# Substitutions in a minibinder against IscA

The target is the Fe-S cluster assembly iron-binding protein IscA from Pseudonocardiaceae.

Target sequence: MLLITPDAGLAIQALTEQAGVAVDGGLRIDTLSANGSVPNFALSIAALPDEADQVVTEETTGSRVLLDSLTASYLADQELDVSSDAEGAFRFRFTPTAQAD

Starting binder: SNYPPVVDKGKLSKNPYVIFVYTPLPPNISEEELEEAAEEFEEEAIEYLIERFGISEEEAKKRIKVEKDKSNYLIIRFIN

Structure prediction before any mutation:
Amino acid sequence: MLLITPDAGLAIQALTEQAGVAVDGGLRIDTLSANGSVPNFALSIAALPDEADQVVTEETTGSRVLLDSLTASYLADQELDVSSDAEGAFRFRFTPTAQAD
Amino acid sequence: SNYPPVVDKGKLSKNPYVIFVYTPLPPNISEEELEEAAEEFEEEAIEYLIERFGISEEEAKKRIKVEKDKSNYLIIRFIN
């Protein structure tokens, strides 16, 4: 199951608040076409999960990540982390949970 | 809000956060391979923006920026 760092949870909380999204919303991750044999992902703020979404909650913040079943399977061994760039914009990334450094 | 932007012109510009994250790049990727990956990734992002948010291809192309993250990822950001 996708793991979410506390820092990523805080970033999601800030983004959902900035977007005016209610407590049922969160960060949605969609799988893009895997034309290069490796899937890519789109991250956006969503007000509600889609009907069949899996909801992964970061326990420290209560922030939510919304995944369809395909995306959940691709991210099952990944950790969602975040950093800020020089302008303060959030930069999300995925790292393997066993190999994250 | 979730996906009202799909039905309203300019809704994507009001969503403060839409990004696209490439899977981790191989540590020894060549410049040619990196360029090809970035072009494919950009096309996927444009298609996603059209389908999910209903913006034109022309607008998507003007508003995205492909970046290489220091953690060896490609990222596309939506530029407001």
């Amino acid at each position: 199951m996708l793991l979410i760092t506390p820092d990523a949870g805080l970033a999601i909380q800030a983004l959902t608040e900035q977007a005016g999204v209610a407590v049922d919303g969160g960060l949605r991750i969609d799988t893009l076409s895997a034309n290069g044999s490796v899937p890519n992902f789109a991250l956006s703020i969503a007000a509600l999960p889609d009907e069949a979404d899996q909801v992964v909650t970061e326990e420290t913040t209560g922030s939510r990540v919304l995944l369809d079943s395909l995306t959940a399977s691709y991210l099952a061994d990944q950790e969602l982390d975040v950093s800020s760039d020089a302008e303060g914009a959030f930069r999300f990334r995925f790292t393997p949970t066993a190999q994250a450094d | 809000s979730n996906y009202p932007p799909v039905v309203d012109k300019g809704k994507l510009s009001k969503n403060p956060y839409v990004i696209f994250v490439y899977t981790p790049l191989p540590p020894n990727i060549s410049e040619e391979e990196l360029e090809e990956a970035a072009e494919e990734f950009e096309e996927e992002a444009i298609e996603y923006l059209i389908e999910r948010f209903g913006i034109s291809e022309e607008e998507a192309k003007k508003r995205i920026k492909v970046e290489k993250d220091k953690s060896n990822y490609l990222i596309i950001r939506f530029i407001n």

All structures and binding effects here are computed predictions, not measurements.

## Step 1

Problem: What does the loop pair p.Leu12Tyr/p.Thr23Gly do to the starting binder?

Solution: The predicted effect is positive, and this becomes the running best. Binder position 12 has no stable contact either way. Thr23 grazes target Val38 and Asn40, glycine only Val38. The binder repositions, its Tyr17 gaining a backbone hydrogen bond with target Ile45 and its Val18 and Phe20 meeting target Ser44 and Leu32. Neither substitution can be credited alone.

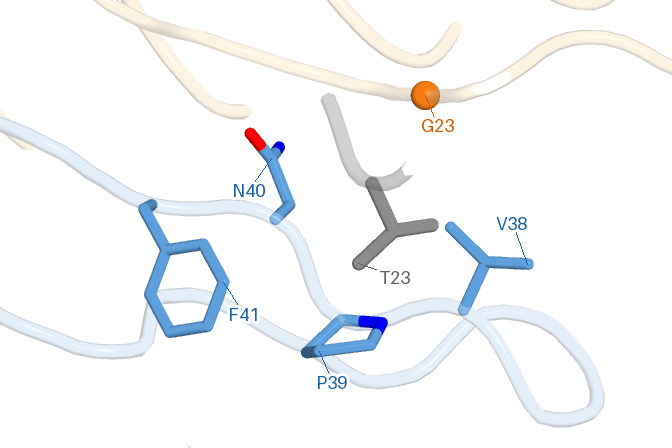
p.Thr23Gly, with the old residue gray, the new orange, and target Val38, Pro39, Asn40 and Phe41 blue. The close-ups each come from a single predicted structure, whose polar contacts are dashed; the discussion ignores those that don't recur across predictions.

## Step 2

Problem: How does p.Ile75Asp, in the third strand, compare with the running best?

Solution: It ranks lower and is dropped. Both side chains only brush target Arg91, so aspartate gains no salt bridge. The binder shifts and loses contacts with target Ile45 and Leu43.

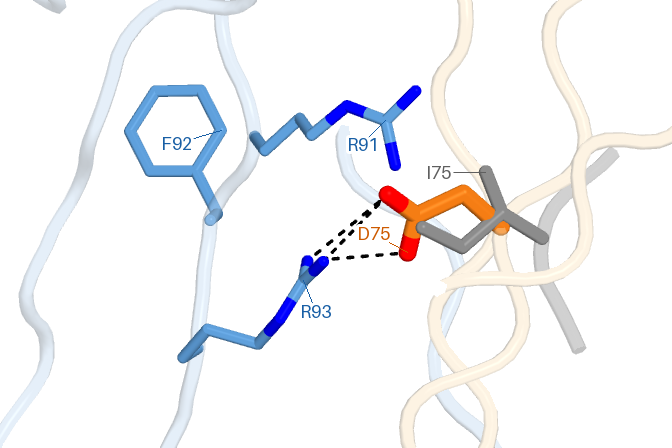
p.Ile75Asp beside target Arg91, Phe92 and Arg93.

## Step 3

Problem: What follows when p.Phe53Tyr adds a hydroxyl in the helix?

Solution: This is a poorer predicted binder, so Phe53 stays. Phenylalanine rests against target Ser44, whereas tyrosine hardly reaches it, and binder Ile19 loses its packing against target Leu43. The hydroxyl may be awkward to accommodate.

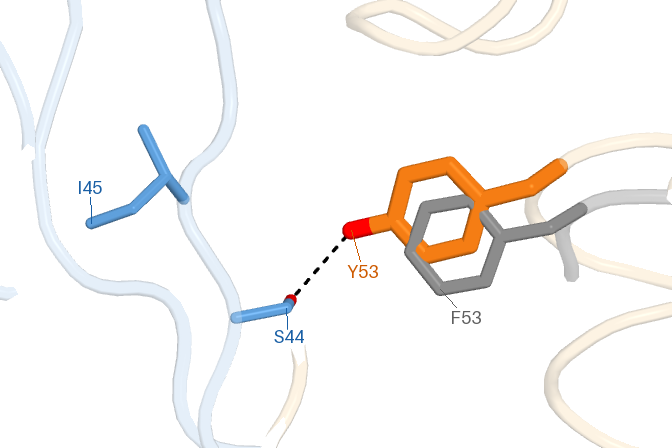
p.Phe53Tyr near target Ser44 and Ile45.

## Step 4

Problem: How does a loop charge, introduced by p.Val7Lys, affect the ranking?

Solution: The variant ranks higher and becomes the running best. Neither residue contacts the target consistently in this comparison. Elsewhere, binder Tyr3 meets target Leu32, while binder Asp69 loses its salt bridge to target Arg91. These changes do not clearly explain the gain.

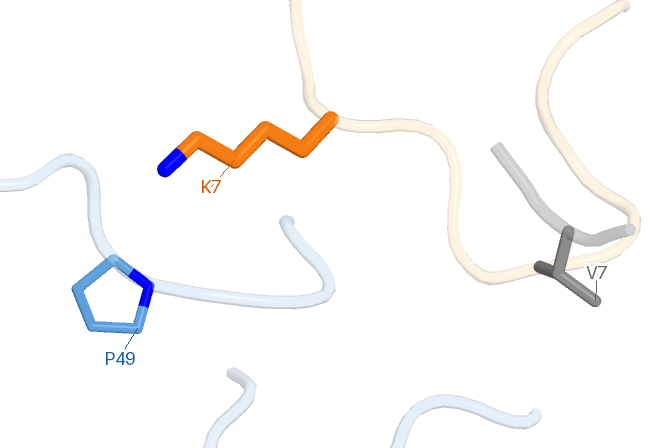
p.Val7Lys near target Pro49, with the old binder overlaid on the new pose.

## Step 5

Problem: What is expected of p.Tyr22Pro, just after the first strand?

Solution: It is predicted to destabilize the complex and is not kept. Tyrosine lies against target Val38 and Asn40; proline only skims Pro39 and Asn40. Binder Val21 and Gly23 gain contacts, but the backbone bond to target Ile45 goes, as do binder Arg52's contacts with target Arg28 and Asp50. Proline's rigidity may strain the neighboring strand.

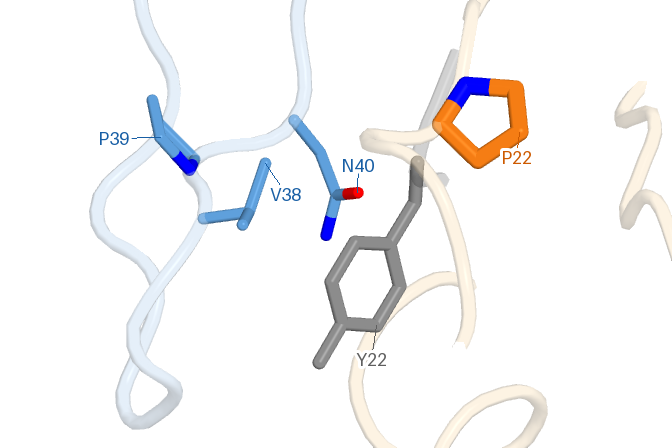
p.Tyr22Pro alongside target Val38, Pro39 and Asn40.

## Step 6

Problem: Where does the loop substitution p.Gly23Ser rank?

Solution: Far lower, so Gly23 remains. Glycine lightly touches target Val38 and Pro39. Serine hydrogen-bonds to target Asn40, but the binder moves, shedding packing contacts with target Leu32, Leu43 and Ser44. This loop probably benefits from glycine's small size or flexibility.

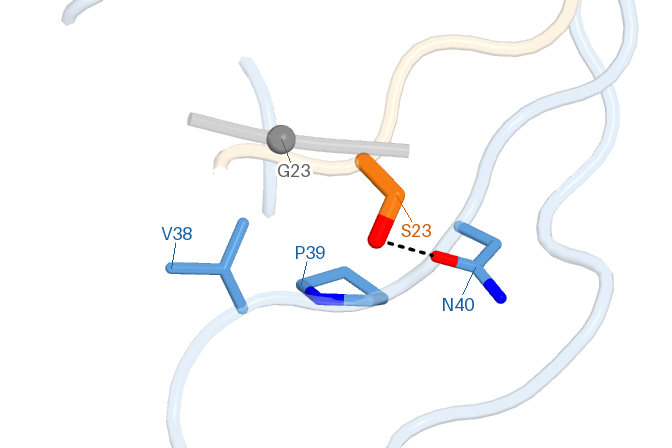
p.Gly23Ser facing target Val38, Pro39 and Asn40.

## Step 7

Problem: Does removing a loop hydroxyl with p.Tyr17Phe matter?

Solution: The predicted effect is negative, and Tyr17 is retained. Phenylalanine preserves the packing against target Leu15 and Ile45 and the backbone bond to Ile45, and adds contact with target Phe92. The contacts leave the decline unexplained.

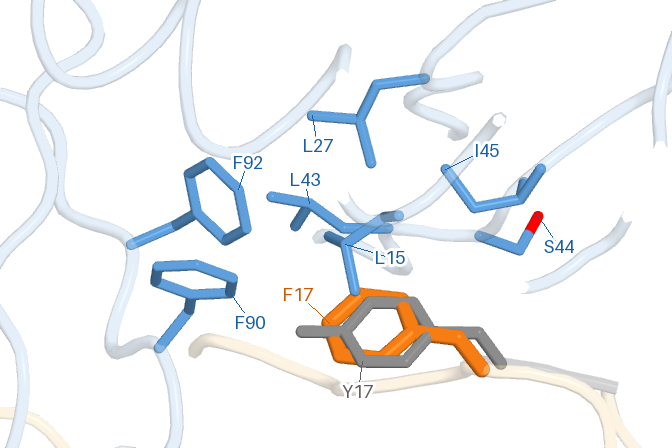
p.Tyr17Phe among target Leu15, Ile45, Phe92 and their neighbors.

## Step 8

Problem: How does p.Val18Thr/p.Arg77Val, in the first and third strands, fare?

Solution: It gives a much poorer predicted binder and is discarded. Val18 sits against target Ser44, whereas threonine makes only glancing contacts there. Arg77 hydrogen-bonds to the backbone of target Phe90, which a valine side chain cannot do. The binder shifts and loses its backbone bond to target Ile45. Either substitution, or both, could be responsible.

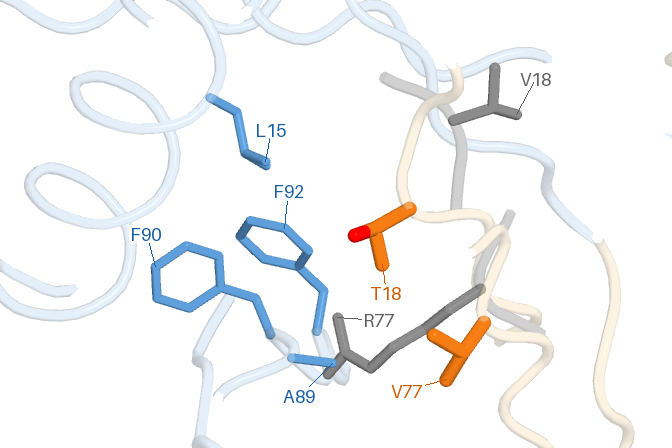
p.Val18Thr/p.Arg77Val with target Leu15, Ala89, Phe90 and Phe92, the old binder overlaid on the new pose.

## Step 9

Problem: What happens when p.Tyr17Trp/p.Phe20Tyr enlarges aromatic residues before and within the first strand?

Solution: The pair ranks far lower and is rejected. In the running best, Tyr17 engages target Leu15 and Ile45, and Phe20 covers target Leu32 and Ala42. The variant cannot be placed reliably, so its contacts are unknown. Extra bulk or polarity may fit these nonpolar patches badly.

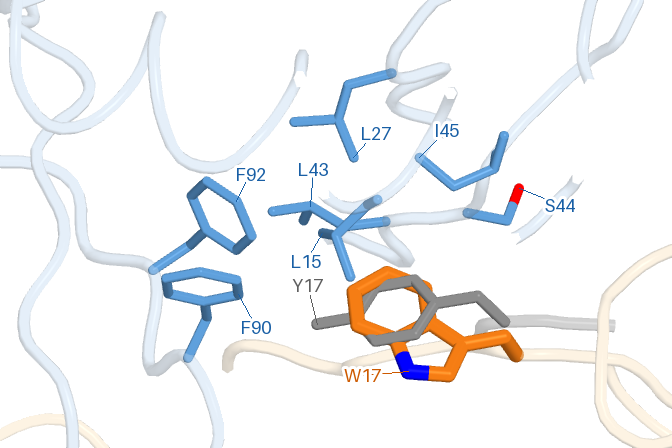
p.Tyr17Trp with target residues including Leu15, Ile45 and Phe92.

## Step 10

Problem: What does p.Tyr22Ser do in the loop following the first strand?

Solution: It is predicted to stabilize the complex and joins the running best. Serine gives up tyrosine's packing against target Val38 and Asn40, merely brushing Pro39 and Asn40. However, binder Gly23 gains a backbone hydrogen bond to target Asn40, binder Pro24 meets target Val38, and binder Asp69 again pairs with target Arg91. Serine may let the loop settle without proline's constraint.

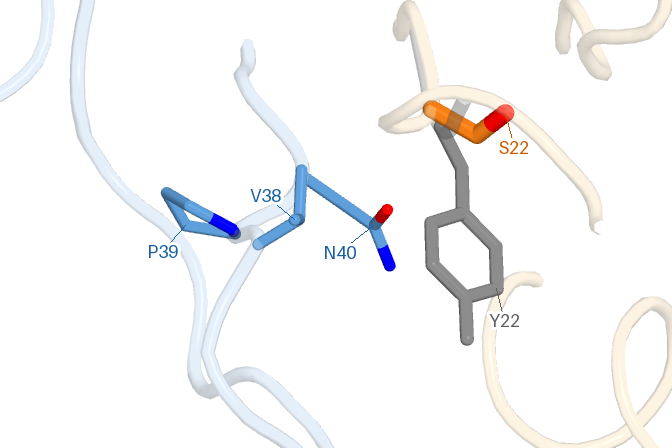
p.Tyr22Ser next to target Val38, Pro39 and Asn40.

## Step 11

Problem: How does p.Ile19Phe/p.Glu67Asp, in the first and second strands, compare?

Solution: It ranks about level, and the running best stands. Phe19 keeps isoleucine's backbone bond to target Leu43 and its packing against Leu43 and Phe92, adding target Arg91. Asp67 preserves the salt bridge to Arg91. These conserved interactions may explain the tie, despite some losses elsewhere.

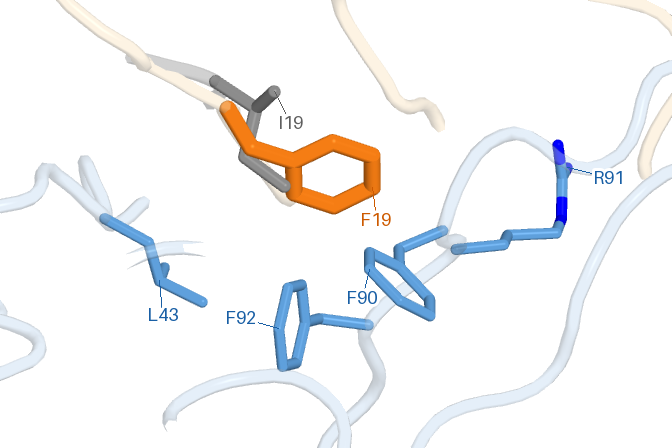
p.Ile19Phe amid target Leu43, Phe90, Arg91 and Phe92.

## Step 12

Problem: What is the effect of p.Phe20Asn in the first strand?

Solution: The predicted effect is strongly negative, so Phe20 stays. Its ring spans target Leu32 and Ala42, while asparagine reaches only Ala42. The binder moves, losing packing contacts with target Ser44 and Phe92. This patch appears to need a large nonpolar partner.

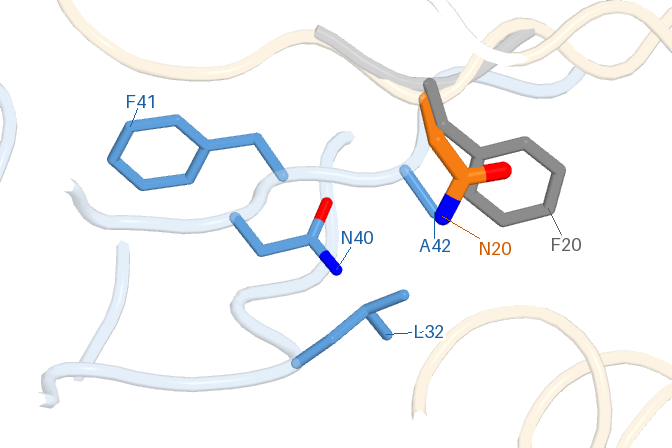
p.Phe20Asn opposite target Leu32, Asn40, Phe41 and Ala42.

## Step 13

Problem: How does the strand and helix pair p.Val18Pro/p.Glu44Gln perform?

Solution: It is predicted to destabilize the complex greatly and is set aside. Gln44 retains glutamate's contacts with target Leu32 and Asn40 and adds Ser33. Pro18 loosens valine's packing against target Ser44, and the shifted binder loses its backbone bond to target Ile45. Proline plausibly distorts the strand, though its effect is not isolated.

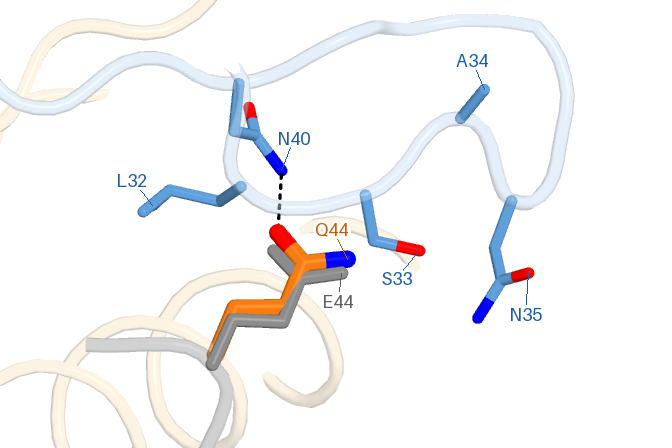
p.Glu44Gln near target Leu32, Ser33 and Asn40.

## Step 14

Problem: Where does p.Val18Thr/p.Ile19Val, at adjacent strand positions, place?

Solution: It ranks far lower, and neither substitution is kept. Thr18 only grazes target Ser44, where valine fits closely. The shorter Val19 holds target Leu43 but loses Phe92. Every pair replacing binder Val18 fares badly, which suggests that it matters, although it is never changed alone.

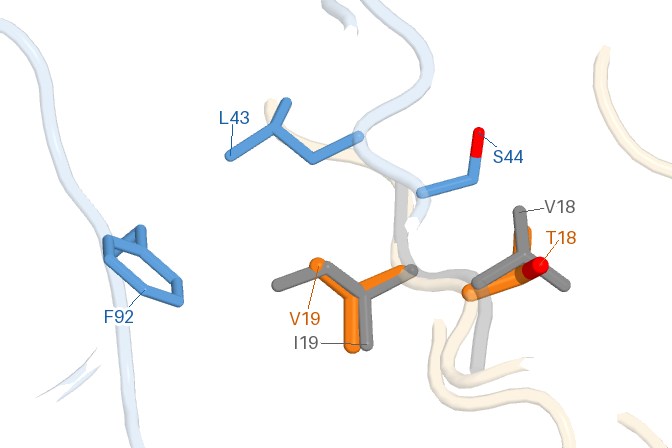
p.Val18Thr/p.Ile19Val beside target Leu43, Ser44 and Phe92.

## Step 15

Problem: What comes of p.Phe41His in the binder's helix?

Solution: The predicted effect is roughly neutral, leaving the running best unchanged. Phenylalanine leans on target Leu32 and Asn40. In a shifted pose, histidine leaves Leu32 but packs and hydrogen-bonds with target Val38 and Asn40, while binder Gly23 and Pro24 lose contacts there. Gains and losses may cancel.

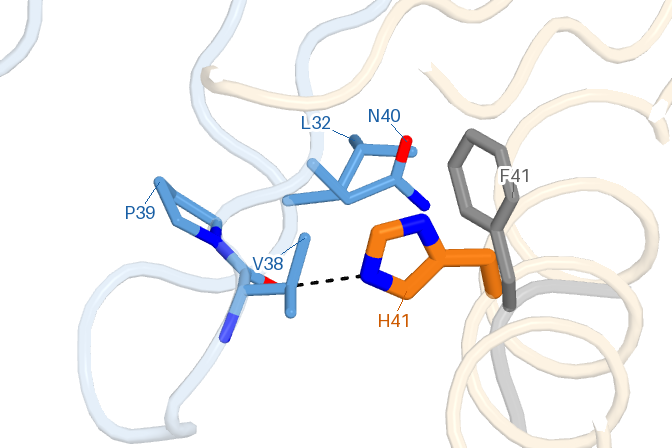
p.Phe41His with target Leu32, Val38, Pro39 and Asn40.

## Step 16

Problem: Does p.Pro4Gln, near the N-terminus, alter the ranking?

Solution: It ranks about the same and is not adopted. Proline scarcely touches target Asp50, and glutamine has no lasting contact. The position seems peripheral, although binder Tyr3 and Arg77 lose contacts with target Leu32 and Asp85.

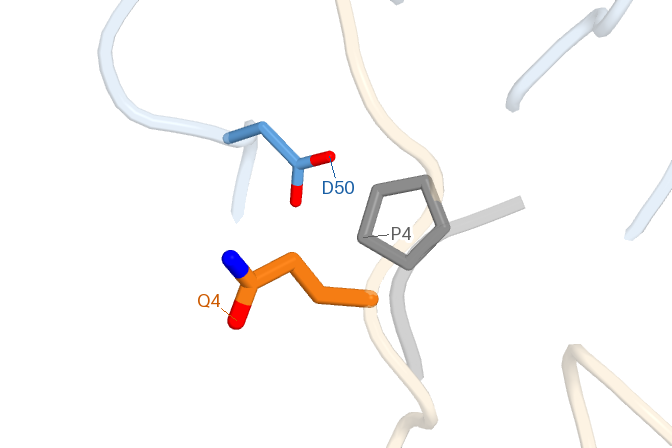
p.Pro4Gln near target Asp50.

## The overall best

The step 10 design, carrying p.Val7Lys/p.Leu12Tyr/p.Tyr22Ser/p.Thr23Gly, is a far better predicted binder than the start, and its interface is modelled with confidence.

Final sequence: SNYPPVKDKGKYSKNPYVIFVSGPLPPNISEEELEEAAEEFEEEAIEYLIERFGISEEEAKKRIKVEKDKSNYLIIRFIN

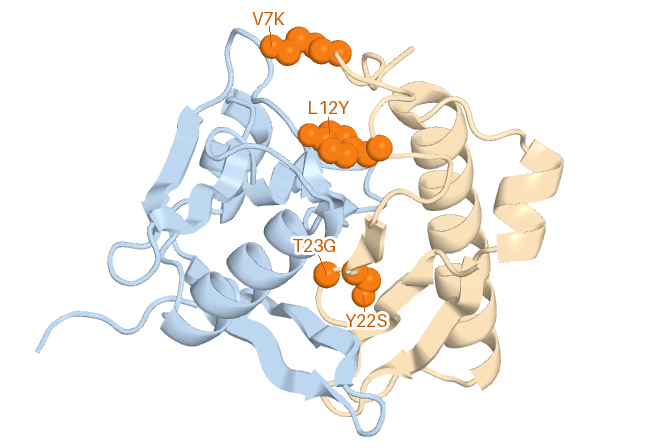
The final complex, with the target pale blue, the binder pale orange and side chains differing from the start as orange spheres.

## What this target wants

The predictions favor a binder strand that pairs with the target's, joining the backbones of binder Tyr17, Ile19 and Val21 to target Ile45, Leu43 and Phe41. Along it they favor tyrosine at 17, probably valine at 18, a sizeable nonpolar residue at 19, and phenylalanine at 20 over target Leu32 and Ala42. The following loop does best with small, flexible Ser22 and Gly23.

In the binder's helix, position 41 accepts phenylalanine or histidine, and 53 prefers phenylalanine to tyrosine. Binder Glu44, Tyr48 and Arg52 supply polar links to target Asn40, Asp30 and Asp50. Acidic binder residues 67 and 69 pair with target Arg91, and binder Arg77 with target Asp85.

The predictions disfavor proline at binder position 22, serine at 23, asparagine at 20 and aspartate at 75, as well as enlarging 17 and 20 together. They generally reward preserving the strand's pairing and packing over adding a local hydrogen bond.